How do you grip a protein surface that offers more charge than grease? This site on a bacterial thioesterase domain-containing protein mixes lysines and arginines with aspartates and glutamates, across helix, strand and loop, with few hydrophobic side chains between them. A binder has to complement that patchwork while competing with water for every polar group.

The target sequence is: MTTFDKTAASALLKSAPAPWVQDLDLSVESLTADGAVLRMRFSDKLCRDNGVVCGQALMSFADTAMILAVASAAGGYFPMTTVDQTIHFMRPAMKSDVLAEARVVRLGKTMAYGSVSLRTDGDERPVAMAQTAYALLRDAK

The starting binder, an antibody Fv, is: VH: EVTLKESGPALVKPTQTLTLTCTFSGFSLSKFKMLVGWIRQPPGKALEWLANINYLDRKGYNPSLKNRLTISKDTSKNQVVLTMTNMDPVDTATYYCARGKYDILDVWGQGTMVTVSS VL: DIQMTQSPSSLSASVGDRVTITCLASEDIDRNLAWYQQKPGKAPKLLIYAADKLYSGVPSRFSGSGSGTDYTLTISSLQPEDFATYYCQQRFNTPWTFGGGTKVEIK

A model of the two together, with the target as the first chain:
Amino acid sequence: MTTFDKTAASALLKSAPAPWVQDLDLSVESLTADGAVLRMRFSDKLCRDNGVVCGQALMSFADTAMILAVASAAGGYFPMTTVDQTIHFMRPAMKSDVLAEARVVRLGKTMAYGSVSLRTDGDERPVAMAQTAYALLRDAK
Amino acid sequence: EVTLKESGPALVKPTQTLTLTCTFSGFSLSKFKMLVGWIRQPPGKALEWLANINYLDRKGYNPSLKNRLTISKDTSKNQVVLTMTNMDPVDTATYYCARGKYDILDVWGQGTMVTVSS
Amino acid sequence: DIQMTQSPSSLSASVGDRVTITCLASEDIDRNLAWYQQKPGKAPKLLIYAADKLYSGVPSRFSGSGSGTDYTLTISSLQPEDFATYYCQQRFNTPWTFGGGTKVEIK
């Protein structure tokens, strides 16, 4: 039984991120023991010309999704800091909600590693893929 | 084209164990990321979720029934199996299996009616 | 458990009418809501997911809206094939509870 459920995750998305990250309009689709699936709802404000969702939104989405995945795997949210994120933009995300499937690859004592696959709603082909690492501050002083 | 078919007994006596099988056609359980769930509907009543299992063999159970339910997957037979112990007349219902991506259940079987009586 | 209160429990309408069905969750479900259509003797069919996303192949006369605890299914111009029972389901937390249903009947 995990103490970090969808209620906790949803509350976290609405309060903890910077206001502009909250403006991505994120919701939790699925939360499992080692991962999370989130939705970023389409909005013209997230787009560059021609309805293409901008890379900055996709990068911020991937980072946020992975934090929830780590919190789920750890059984609760705690402070952590992004060490790195490598993201490949492979296809445009055109006028669509974007789904992020975040998975914890390894959860250690001081570091967590994971991956995020981003896709448009209804299309299994990724528009972007990310590899991530986080420093875990479980006993922050 | 994916189809699901539920199979199992139409009549079960009280206290017996019900075993229901959901068989997939036009699709392989071993090759795709999917969630399979079981839902029941007593005659004239609302739908009730029972259990689900995903492609990573992660399982969820309705807490009110969790001690009576077991869900499993047999990828060699392309089947998902639900077992429900200690059946009671109140468990009389149509039982459905359904599949989908993540928590969205978009393809349902036709359902199988299970009557629990002496 | 999250309770889903669906209203009305039944309604009568004519072909061409605009029909509105509501679903009230006992707590915020963050738009994790699906709508299903069920005809007698048949399995439910998915209409709407994520509160407002139209499932593939579903006619555009169906739409969903809402956030927080209050959600609505709208049929903009009722067709003969739309006489059925409609259910909402929250997918926010287990158990994945359904509303009690709304039976839409011919007037």
């Amino acid at each position: 039984m995990t103490t970090f459920d969808k209620t906790a995750a949803s509350a976290l998305l609405k309060s903890a991120p910077a206001p502009w990250v909250q403006d991505l309009d994120l919701s939790v689709e699925s939360l499992t023991a080692d991962g999370a699936v989130l939705r970023m709802r389409f909005s013209d404000k997230l787009c560059r010309d021609n309805g293409v969702v901008c890379g900055q939104a996709l990068m911020s989405f991937a980072d946020t999704a992975m934090i929830l995945a780590v919190a789920s795997a750890a059984g609760g949210y705690f402070p952590m800091t992004t060490v790195d994120q490598t993201i490949h933009f492979m296809r445009p995300a055109m006028k669509s909600d974007v789904l992020a499937e975040a998975r914890v690859v390894r959860l250690g004592k001081t570091m967590a590693y994971g991956s995020v696959s981003l896709r448009t709603d209804g299309d299994e082909r990724p528009v972007a893929m990310a590899q991530t690492a986080y420093a875990l501050l479980r006993d922050a002083k | 084209e994916v189809t699901l078919k539920e199979s199992g007994p139409a009549l079960v006596k009280p206290t017996q164990t019900l075993t229901l099988t959901c068989t997939f056609s036009g699709f392989s359980l071993s090759k795709f990321k999917m969630l399979v769930g079981w839902i029941r509907q007593p005659p004239g009543k609302a739908l009730e979720w029972l259990a689900n299992i995903n492609y990573l063999d992660r399982k969820g159970y309705n807490p009110s029934l969790k001690n009576r339910l077991t869900i499993s997957k047999d990828t060699s037979k392309n089947q998902v199996v639900l077992t429900m112990t200690n059946m009671d007349p109140v468990d009389t219902a149509t039982y459905y299996c359904a599949r989908g991506k993540y928590d969205i259940l978009d393809v349902w079987g036709q359902g199988t009616m299970v009557t629990v009586s002496s | 458990d999250i309770q889903m209160t669906q209203s009305p429990s039944s309604l009568s309408a004519s072909v061409g009418d605009r029909v509105t069905i509501t679903c009230l969750a006992s707590e915020d479900i963050d738009r994790n809501l699906a709508w299903y259509q069920q005809k007698p003797g048949k399995a439910p069919k998915l209409l709407i997911y994520a509160a407002d996303k139209l499932y593939s192949g579903v006619p555009s006369r169906f739409s969903g809206s809402g956030s927080g605890t209050d959600y609505t299914l709208t049929i903009s111009s009722l067709q003969p094939e739309d006489f059925a029972t409609y259910y909402c389901q929250q997918r926010f937390n287990t158990p994945w509870t359904f509303g009690g249903g709304t039976k839409v009947e011919i007037k």

Every structure and every effect on binding here is computed by a predictive model, not measured. Numbering runs sequentially along each chain and follows no antibody scheme. Binder residues are marked heavy-chain or light-chain, and unmarked residues belong to the target. Each round makes replacements in the baseline, the best design so far, and only improvements are carried forward.

Problem: In round 1, light-chain F92H and N93L change CDR-L3, where the phenylalanine rests against K6, T7 and S10 and the asparagine hydrogen-bonds to T7. Is binding impaired?

Solution: Not at all; predicted binding is enhanced, and both replacements enter the baseline. The histidine stays against K6 and takes over hydrogen bonding to T7, while the leucine meets D5. This division of labour may outweigh the lost salt bridge from light-chain D30 to K14, though neither replacement can be credited alone.

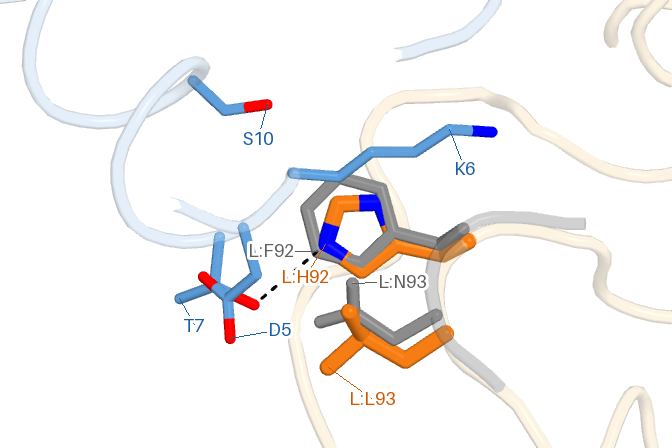
Light-chain F92H and N93L beside D5, K6, T7 and S10, with old side chains gray, new ones orange and target residues blue. The close-ups each come from a single predicted structure, whose polar contacts are dashed; the text goes by what most predictions agree on, which may be fewer bonds.

Problem: Round 2 tries heavy-chain R58G and Y102N. The arginine grazes T32 and A33, while the tyrosine, in CDR-H3, lies against V37 and R119 and hydrogen-bonds to the latter. Would I regret ordering this pair?

Solution: Probably; predicted binding gets worse. Glycine makes no lasting contact, and asparagine only brushes E29, L99 and R119. The shorter side chains probably lack the reach.

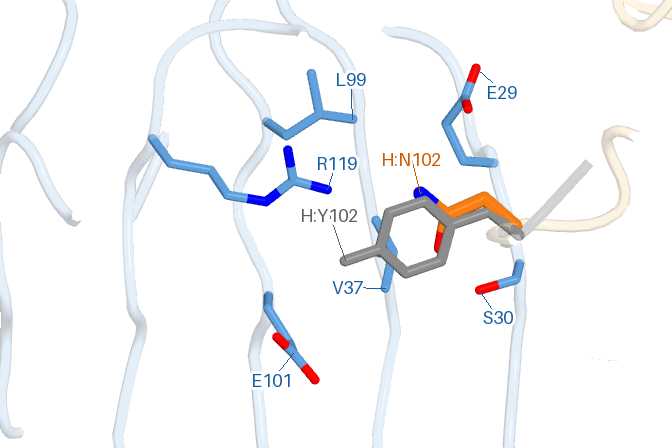
Heavy-chain Y102N with target residues including E29, V37, L99 and R119.

Problem: Round 3 makes light-chain R91Y, at a residue whose backbone hydrogen-bonds to K6. Would you expect it to loosen the binder's hold?

Solution: No, the modelled hold tightens, and the tyrosine joins the baseline. The backbone bond survives, and heavy-chain D103 now touches and hydrogen-bonds to S30. Removing a positive charge near the target's lysine plausibly helps.

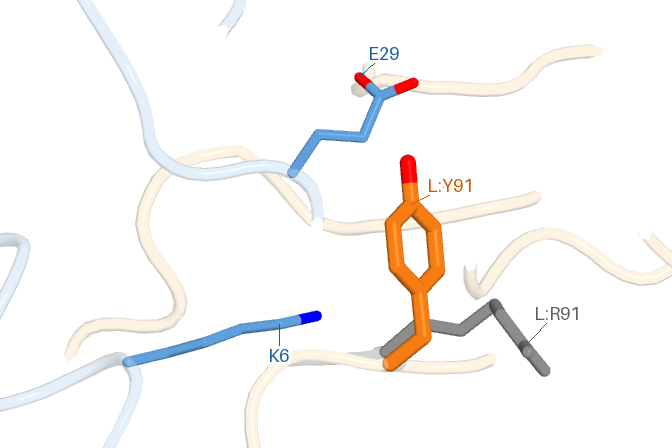
Light-chain R91Y beside K6 and E29.

Problem: Round 4 brings heavy-chain L56I and R58E to CDR-H2. The leucine skims T32 and D34, and the arginine now leans on A33. Does the pair compromise recognition?

Solution: No, predicted recognition improves, and both are kept. Isoleucine settles against A33 and D34, glutamate contacts T32 and A33 and hydrogen-bonds to the A33 backbone, and heavy-chain Y55 gains a hydrogen bond to D34. A closer fit to this target loop seems to outweigh losing the hydrogen bond from heavy-chain D103 to S30.

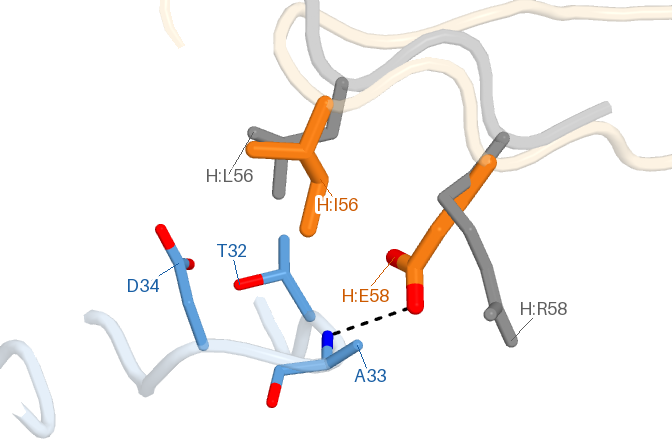
Heavy-chain L56I and R58E beside T32, A33 and D34.

Problem: Round 5 combines light-chain N32D and D52L. The asparagine hydrogen-bonds to the V28 backbone, and the aspartate forms a salt bridge with R41. Is this a gain-of-binding variant?

Solution: No, it suffers a large predicted loss. The new aspartate hardly reaches K6 or V28, the leucine finds no stable partner, and contacts with K14, E29 and R39 vanish elsewhere. Aspartate cannot donate a hydrogen bond as asparagine does, and leucine cannot pair with a charge, so either could be responsible.

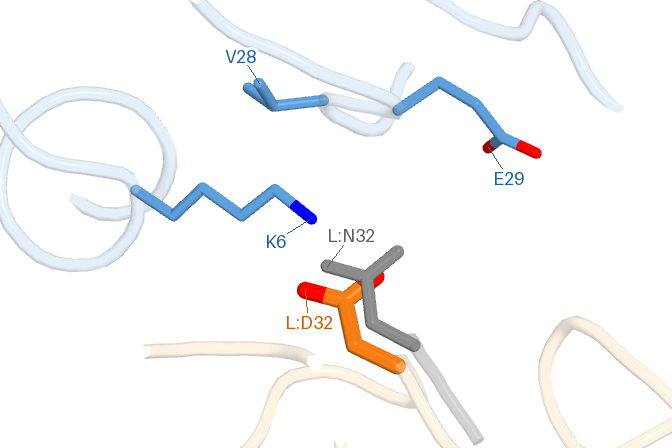
Light-chain N32D beside K6, V28 and E29.

Problem: Round 6 tests heavy-chain Y55R and Y102Q. The first tyrosine touches and hydrogen-bonds to D34; the second lies across V37, E101 and R119, hydrogen-bonding to the charged pair. What happens to the bound state?

Solution: Its computed stability is about the same, so the baseline stands. Arginine forms a salt bridge with D34 but sits near the like charge of R103. Glutamine touches V37 and hydrogen-bonds to E29 and R119, suggesting that a sufficiently long polar side chain can stand in for the ring.

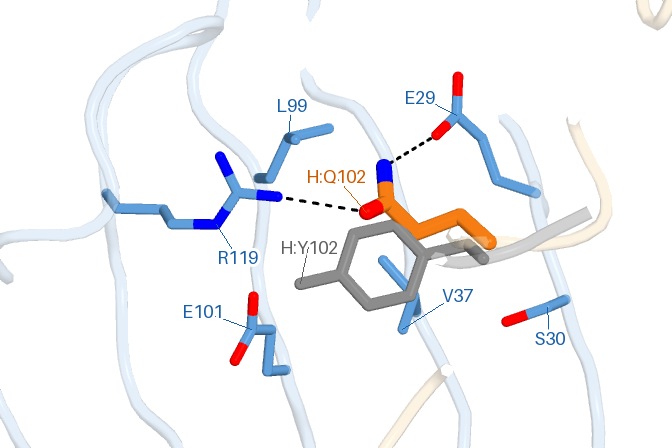
Heavy-chain Y102Q with target residues including E29, V37, E101 and R119.

Problem: Round 7 makes light-chain A50W in CDR-L2. The alanine sits against R39, and its backbone hydrogen-bonds to R41. Is binding impaired?

Solution: Yes, it is predicted to be. Tryptophan contacts S27, R39 and R41 and hydrogen-bonds to S27, but the backbone bond disappears, as do other binder contacts with K14, E29 and R41. The bulky ring probably nudges its neighbours out of place.

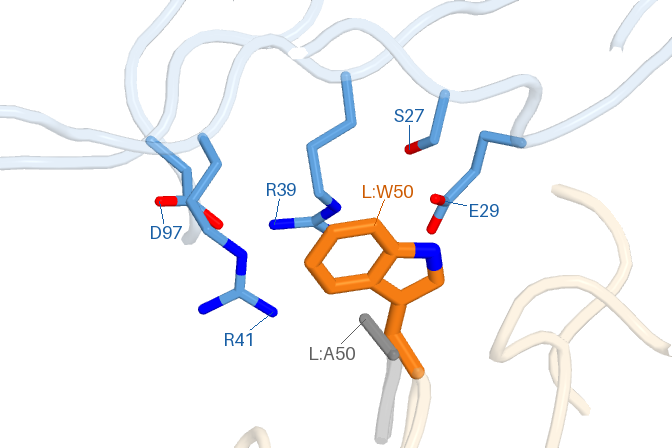
Light-chain A50W with target residues including S27, R39 and R41.

Problem: Round 8 pairs heavy-chain K33G with light-chain H92F. The lysine forms a salt bridge with E101 near the positive R103, and the histidine touches K6 and hydrogen-bonds to T7. Would I regret this order?

Solution: Not really; expected binding is about unchanged. Glycine gives up the bridge, phenylalanine again covers K6, T7 and S10, and heavy-chain F32 picks up V37, E101 and R103. The added packing may offset the lost polar contacts.

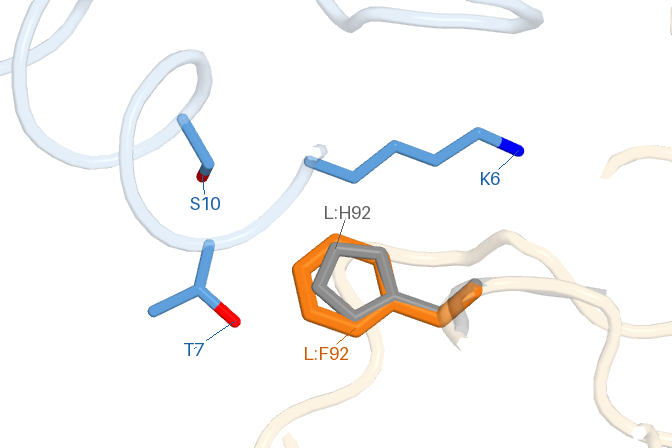
Light-chain H92F beside K6, T7 and S10.

Problem: Round 9 introduces heavy-chain Y102M and D103Y. The tyrosine engages V37, E101 and R119, while the aspartate touches S30 and forms a salt bridge with K6. Would you expect the hold to loosen?

Solution: Yes, the modelled hold loosens greatly. Methionine lies against E29, S30 and V37 without hydrogen bonds, the new tyrosine finds no consistent contact, and CDR-H2 loses some packing on A33 and D34. Stripping polar anchors from CDR-H3 is the likely cause.

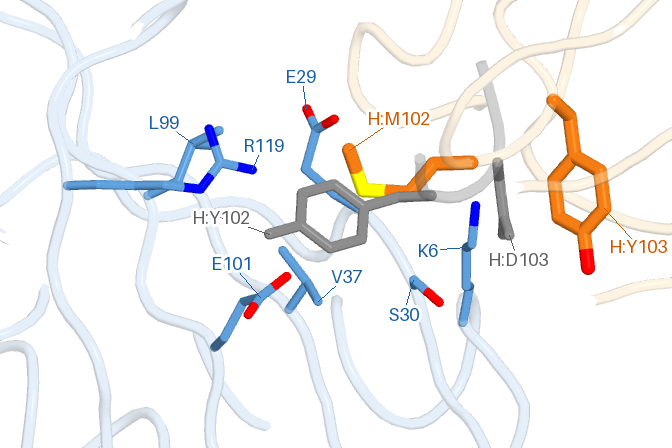
Heavy-chain Y102M and D103Y with target residues including K6, S30, V37 and R119.

Problem: Round 10 makes light-chain E27D and H92D. The glutamate only grazes T7, whereas the histidine hydrogen-bonds to it and rests on K6. Is recognition compromised?

Solution: Yes, predicted recognition suffers. Light-chain D27 has no regular partner, light-chain D92 scarcely meets K6 or T7, and heavy-chain Y102 loses its hydrogen bond to E101. New bonds to S30 and K14 elsewhere do not compensate. Aspartate may be too small to cover the helix as a ring does.

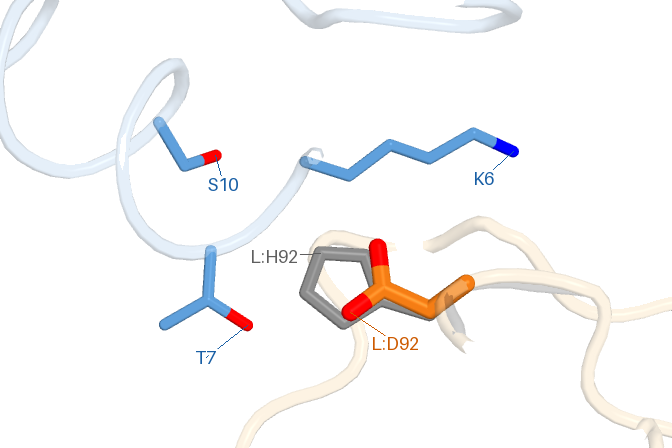
Light-chain H92D beside K6, T7 and S10.

Problem: Round 11 tries heavy-chain I56A and light-chain L93I. The old isoleucine contacts A33 and D34, and the leucine contacts D5. Should this count as a gain-of-binding variant?

Solution: No, the prediction is neutral. Alanine falls out of contact, the new isoleucine still meets D5, and heavy-chain F32 gains V37, E101 and R103. The lost packing appears either dispensable or compensated.

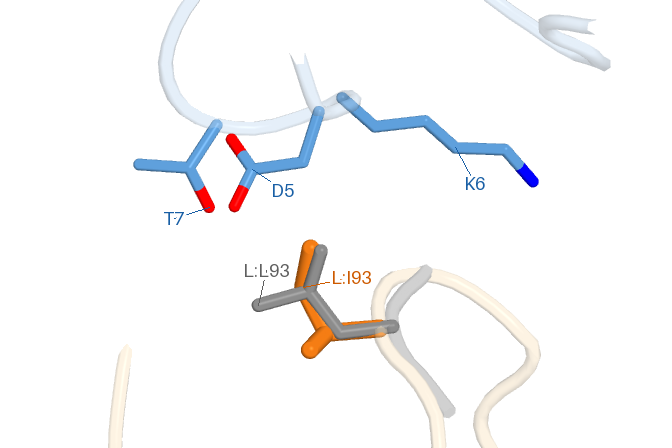
Light-chain L93I beside D5, K6 and T7.

Problem: In round 12, heavy-chain Y102L and D103G replace the tyrosine on V37, E101 and R119 and the aspartate on K6 and S30. How is the bound state affected?

Solution: It is strongly destabilised in the model. Leucine touches only S30, glycine holds nothing, and CDR-H2 loses contacts with A33 and D34. Losing the hydrogen bonds and salt bridge together probably unsettles the neighbouring loop too.

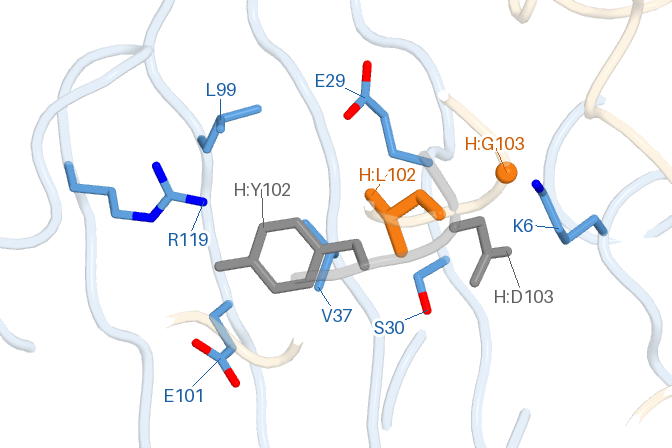
Heavy-chain Y102L and D103G with target residues including K6, S30, E101 and R119.

Problem: Round 13 makes heavy-chain K33H, replacing the CDR-H1 lysine that pairs with E101 near R103. Is binding impaired?

Solution: No, predicted binding is preserved. Histidine nestles against S30, L31, T32, A36 and V37, hydrogen-bonding to S30 and T32. The lost salt bridge may have been worth little, given the lysine's repulsion by R103.

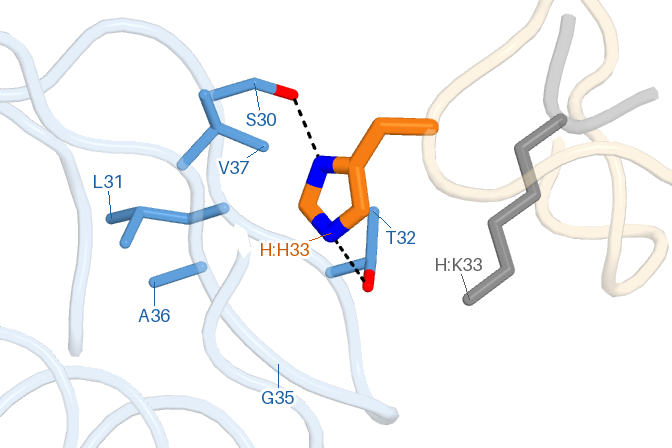
Heavy-chain K33H near S30, T32 and V37, with the old binder overlaid on the new pose.

Problem: Round 14 combines heavy-chain K33F with light-chain L93N, replacing the lysine paired with E101 and the leucine on D5. Is this an order I'd regret?

Solution: Not really; computed binding hardly changes. Phenylalanine spreads over S30 to T32 and G35 to V37. Asparagine keeps D5 and hydrogen-bonds to T7 and the K6 backbone. Packing lost elsewhere, at E29, R39 and D97, may cancel these gains.

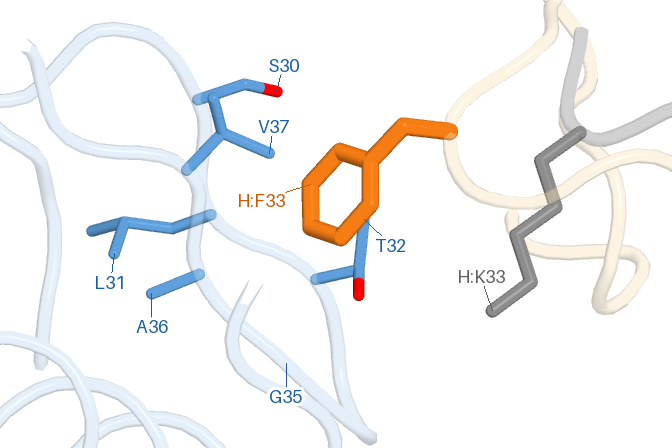
Heavy-chain K33F near S30 to T32 and G35 to V37, with the old binder overlaid on the new pose.

Problem: Round 15 tests heavy-chain E58H and light-chain R31H. The glutamate touches T32 and A33 and bonds to the A33 backbone; the arginine forms a salt bridge with D25 while lying against R41. Would you expect a looser hold?

Solution: Yes, the predicted hold loosens. The heavy-chain histidine drops out of contact, and the light-chain one keeps only R41. Removing repulsion between the arginines apparently cannot repay the lost hydrogen bond and salt bridge.

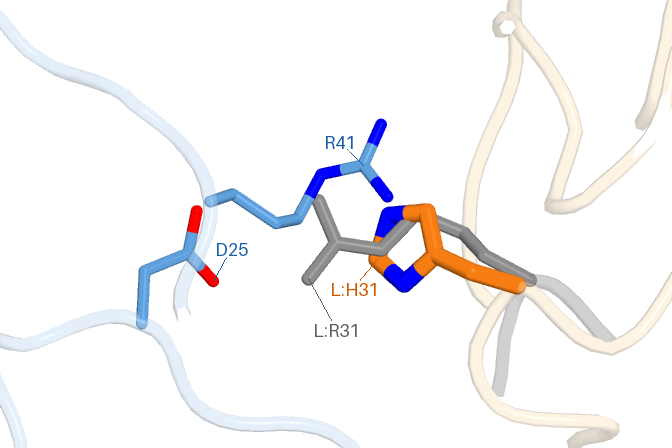
Light-chain R31H beside D25 and R41.

Problem: Round 16 makes light-chain D28F in CDR-L1, where the aspartate forms a salt bridge with K14. Does it compromise recognition?

Solution: No, modelled recognition is essentially unaffected. Phenylalanine merely brushes S10 and K14, while light-chain D30 gains contact with S27 and a hydrogen bond to the V28 backbone. The K14 bridge seems expendable.

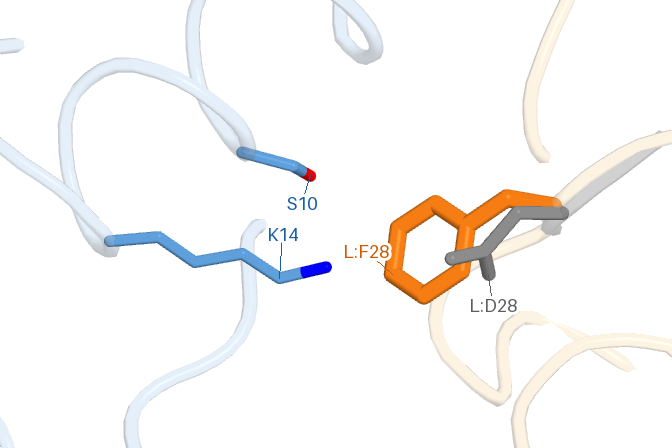
Light-chain D28F beside S10 and K14.

Problem: Round 17 tries heavy-chain I56A alone, trimming the side chain that rests on A33 and D34. Is it a gain-of-binding variant?

Solution: No, it is predicted to be neutral. Alanine loses those contacts, while heavy-chain Y55 picks up T32 and heavy-chain F32 meets E101 and R103. This suggests, without proving, that heavy-chain R58E mattered more in round 4.

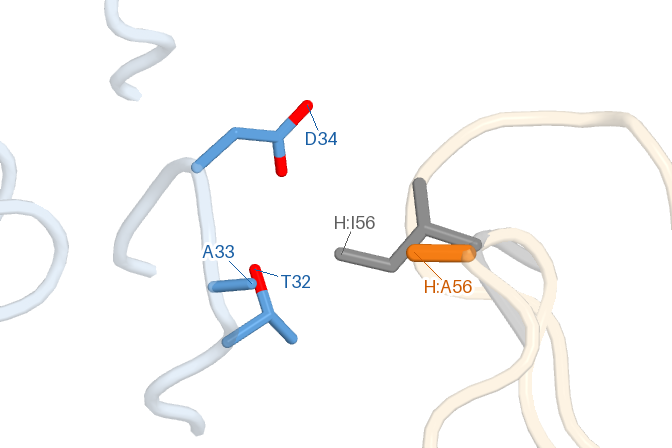
Heavy-chain I56A beside T32, A33 and D34.

The best design is therefore the baseline from round 4, carrying heavy-chain L56I and R58E with light-chain R91Y, F92H and L93L. It is predicted to bind far better than the start, with a confidently modelled interface.

Its sequence is: VH: EVTLKESGPALVKPTQTLTLTCTFSGFSLSKFKMLVGWIRQPPGKALEWLANINYIDEKGYNPSLKNRLTISKDTSKNQVVLTMTNMDPVDTATYYCARGKYDILDVWGQGTMVTVSS VL: DIQMTQSPSSLSASVGDRVTITCLASEDIDRNLAWYQQKPGKAPKLLIYAADKLYSGVPSRFSGSGSGTDYTLTISSLQPEDFATYYCQQYHLTPWTFGGGTKVEIK

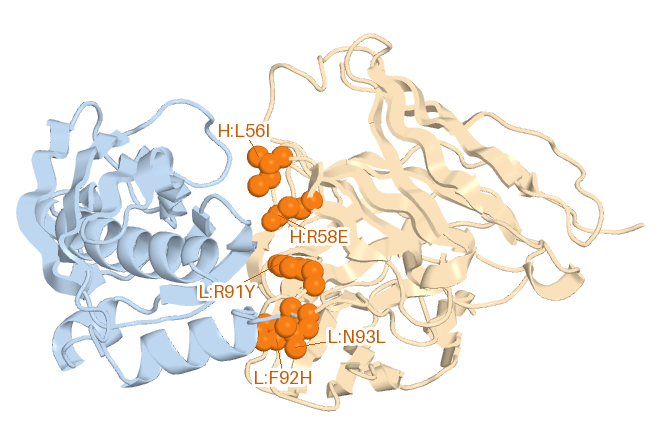
The whole final complex, with the target pale blue, the binder pale orange and side chains that differ from the start as orange spheres.

So what does this target want? The predictions favor well-placed polar groups. In CDR-H3, that means a long hydrogen-bonding side chain at heavy-chain 102, tyrosine or perhaps glutamine, reaching V37 and R119, and aspartate at heavy-chain 103 facing K6. They also favor glutamate at heavy-chain 58 against the A33 backbone, tyrosine over arginine at light-chain 91, and a ring at light-chain 92 against K6 and T7. Light-chain R31, N32 and D52 look worth keeping for their bonds to D25, V28 and R41, respectively. Except at light-chain 91, these preferences are inferred from paired replacements.

The predictions leave room at heavy-chain 33 and 56 and light-chain 28 and 93. They disfavor tryptophan's bulk at light-chain 50 and, most strongly, replacing the polar pair at heavy-chain 102 and 103, or at light-chain 32 and 52, with side chains that cannot make the same bonds.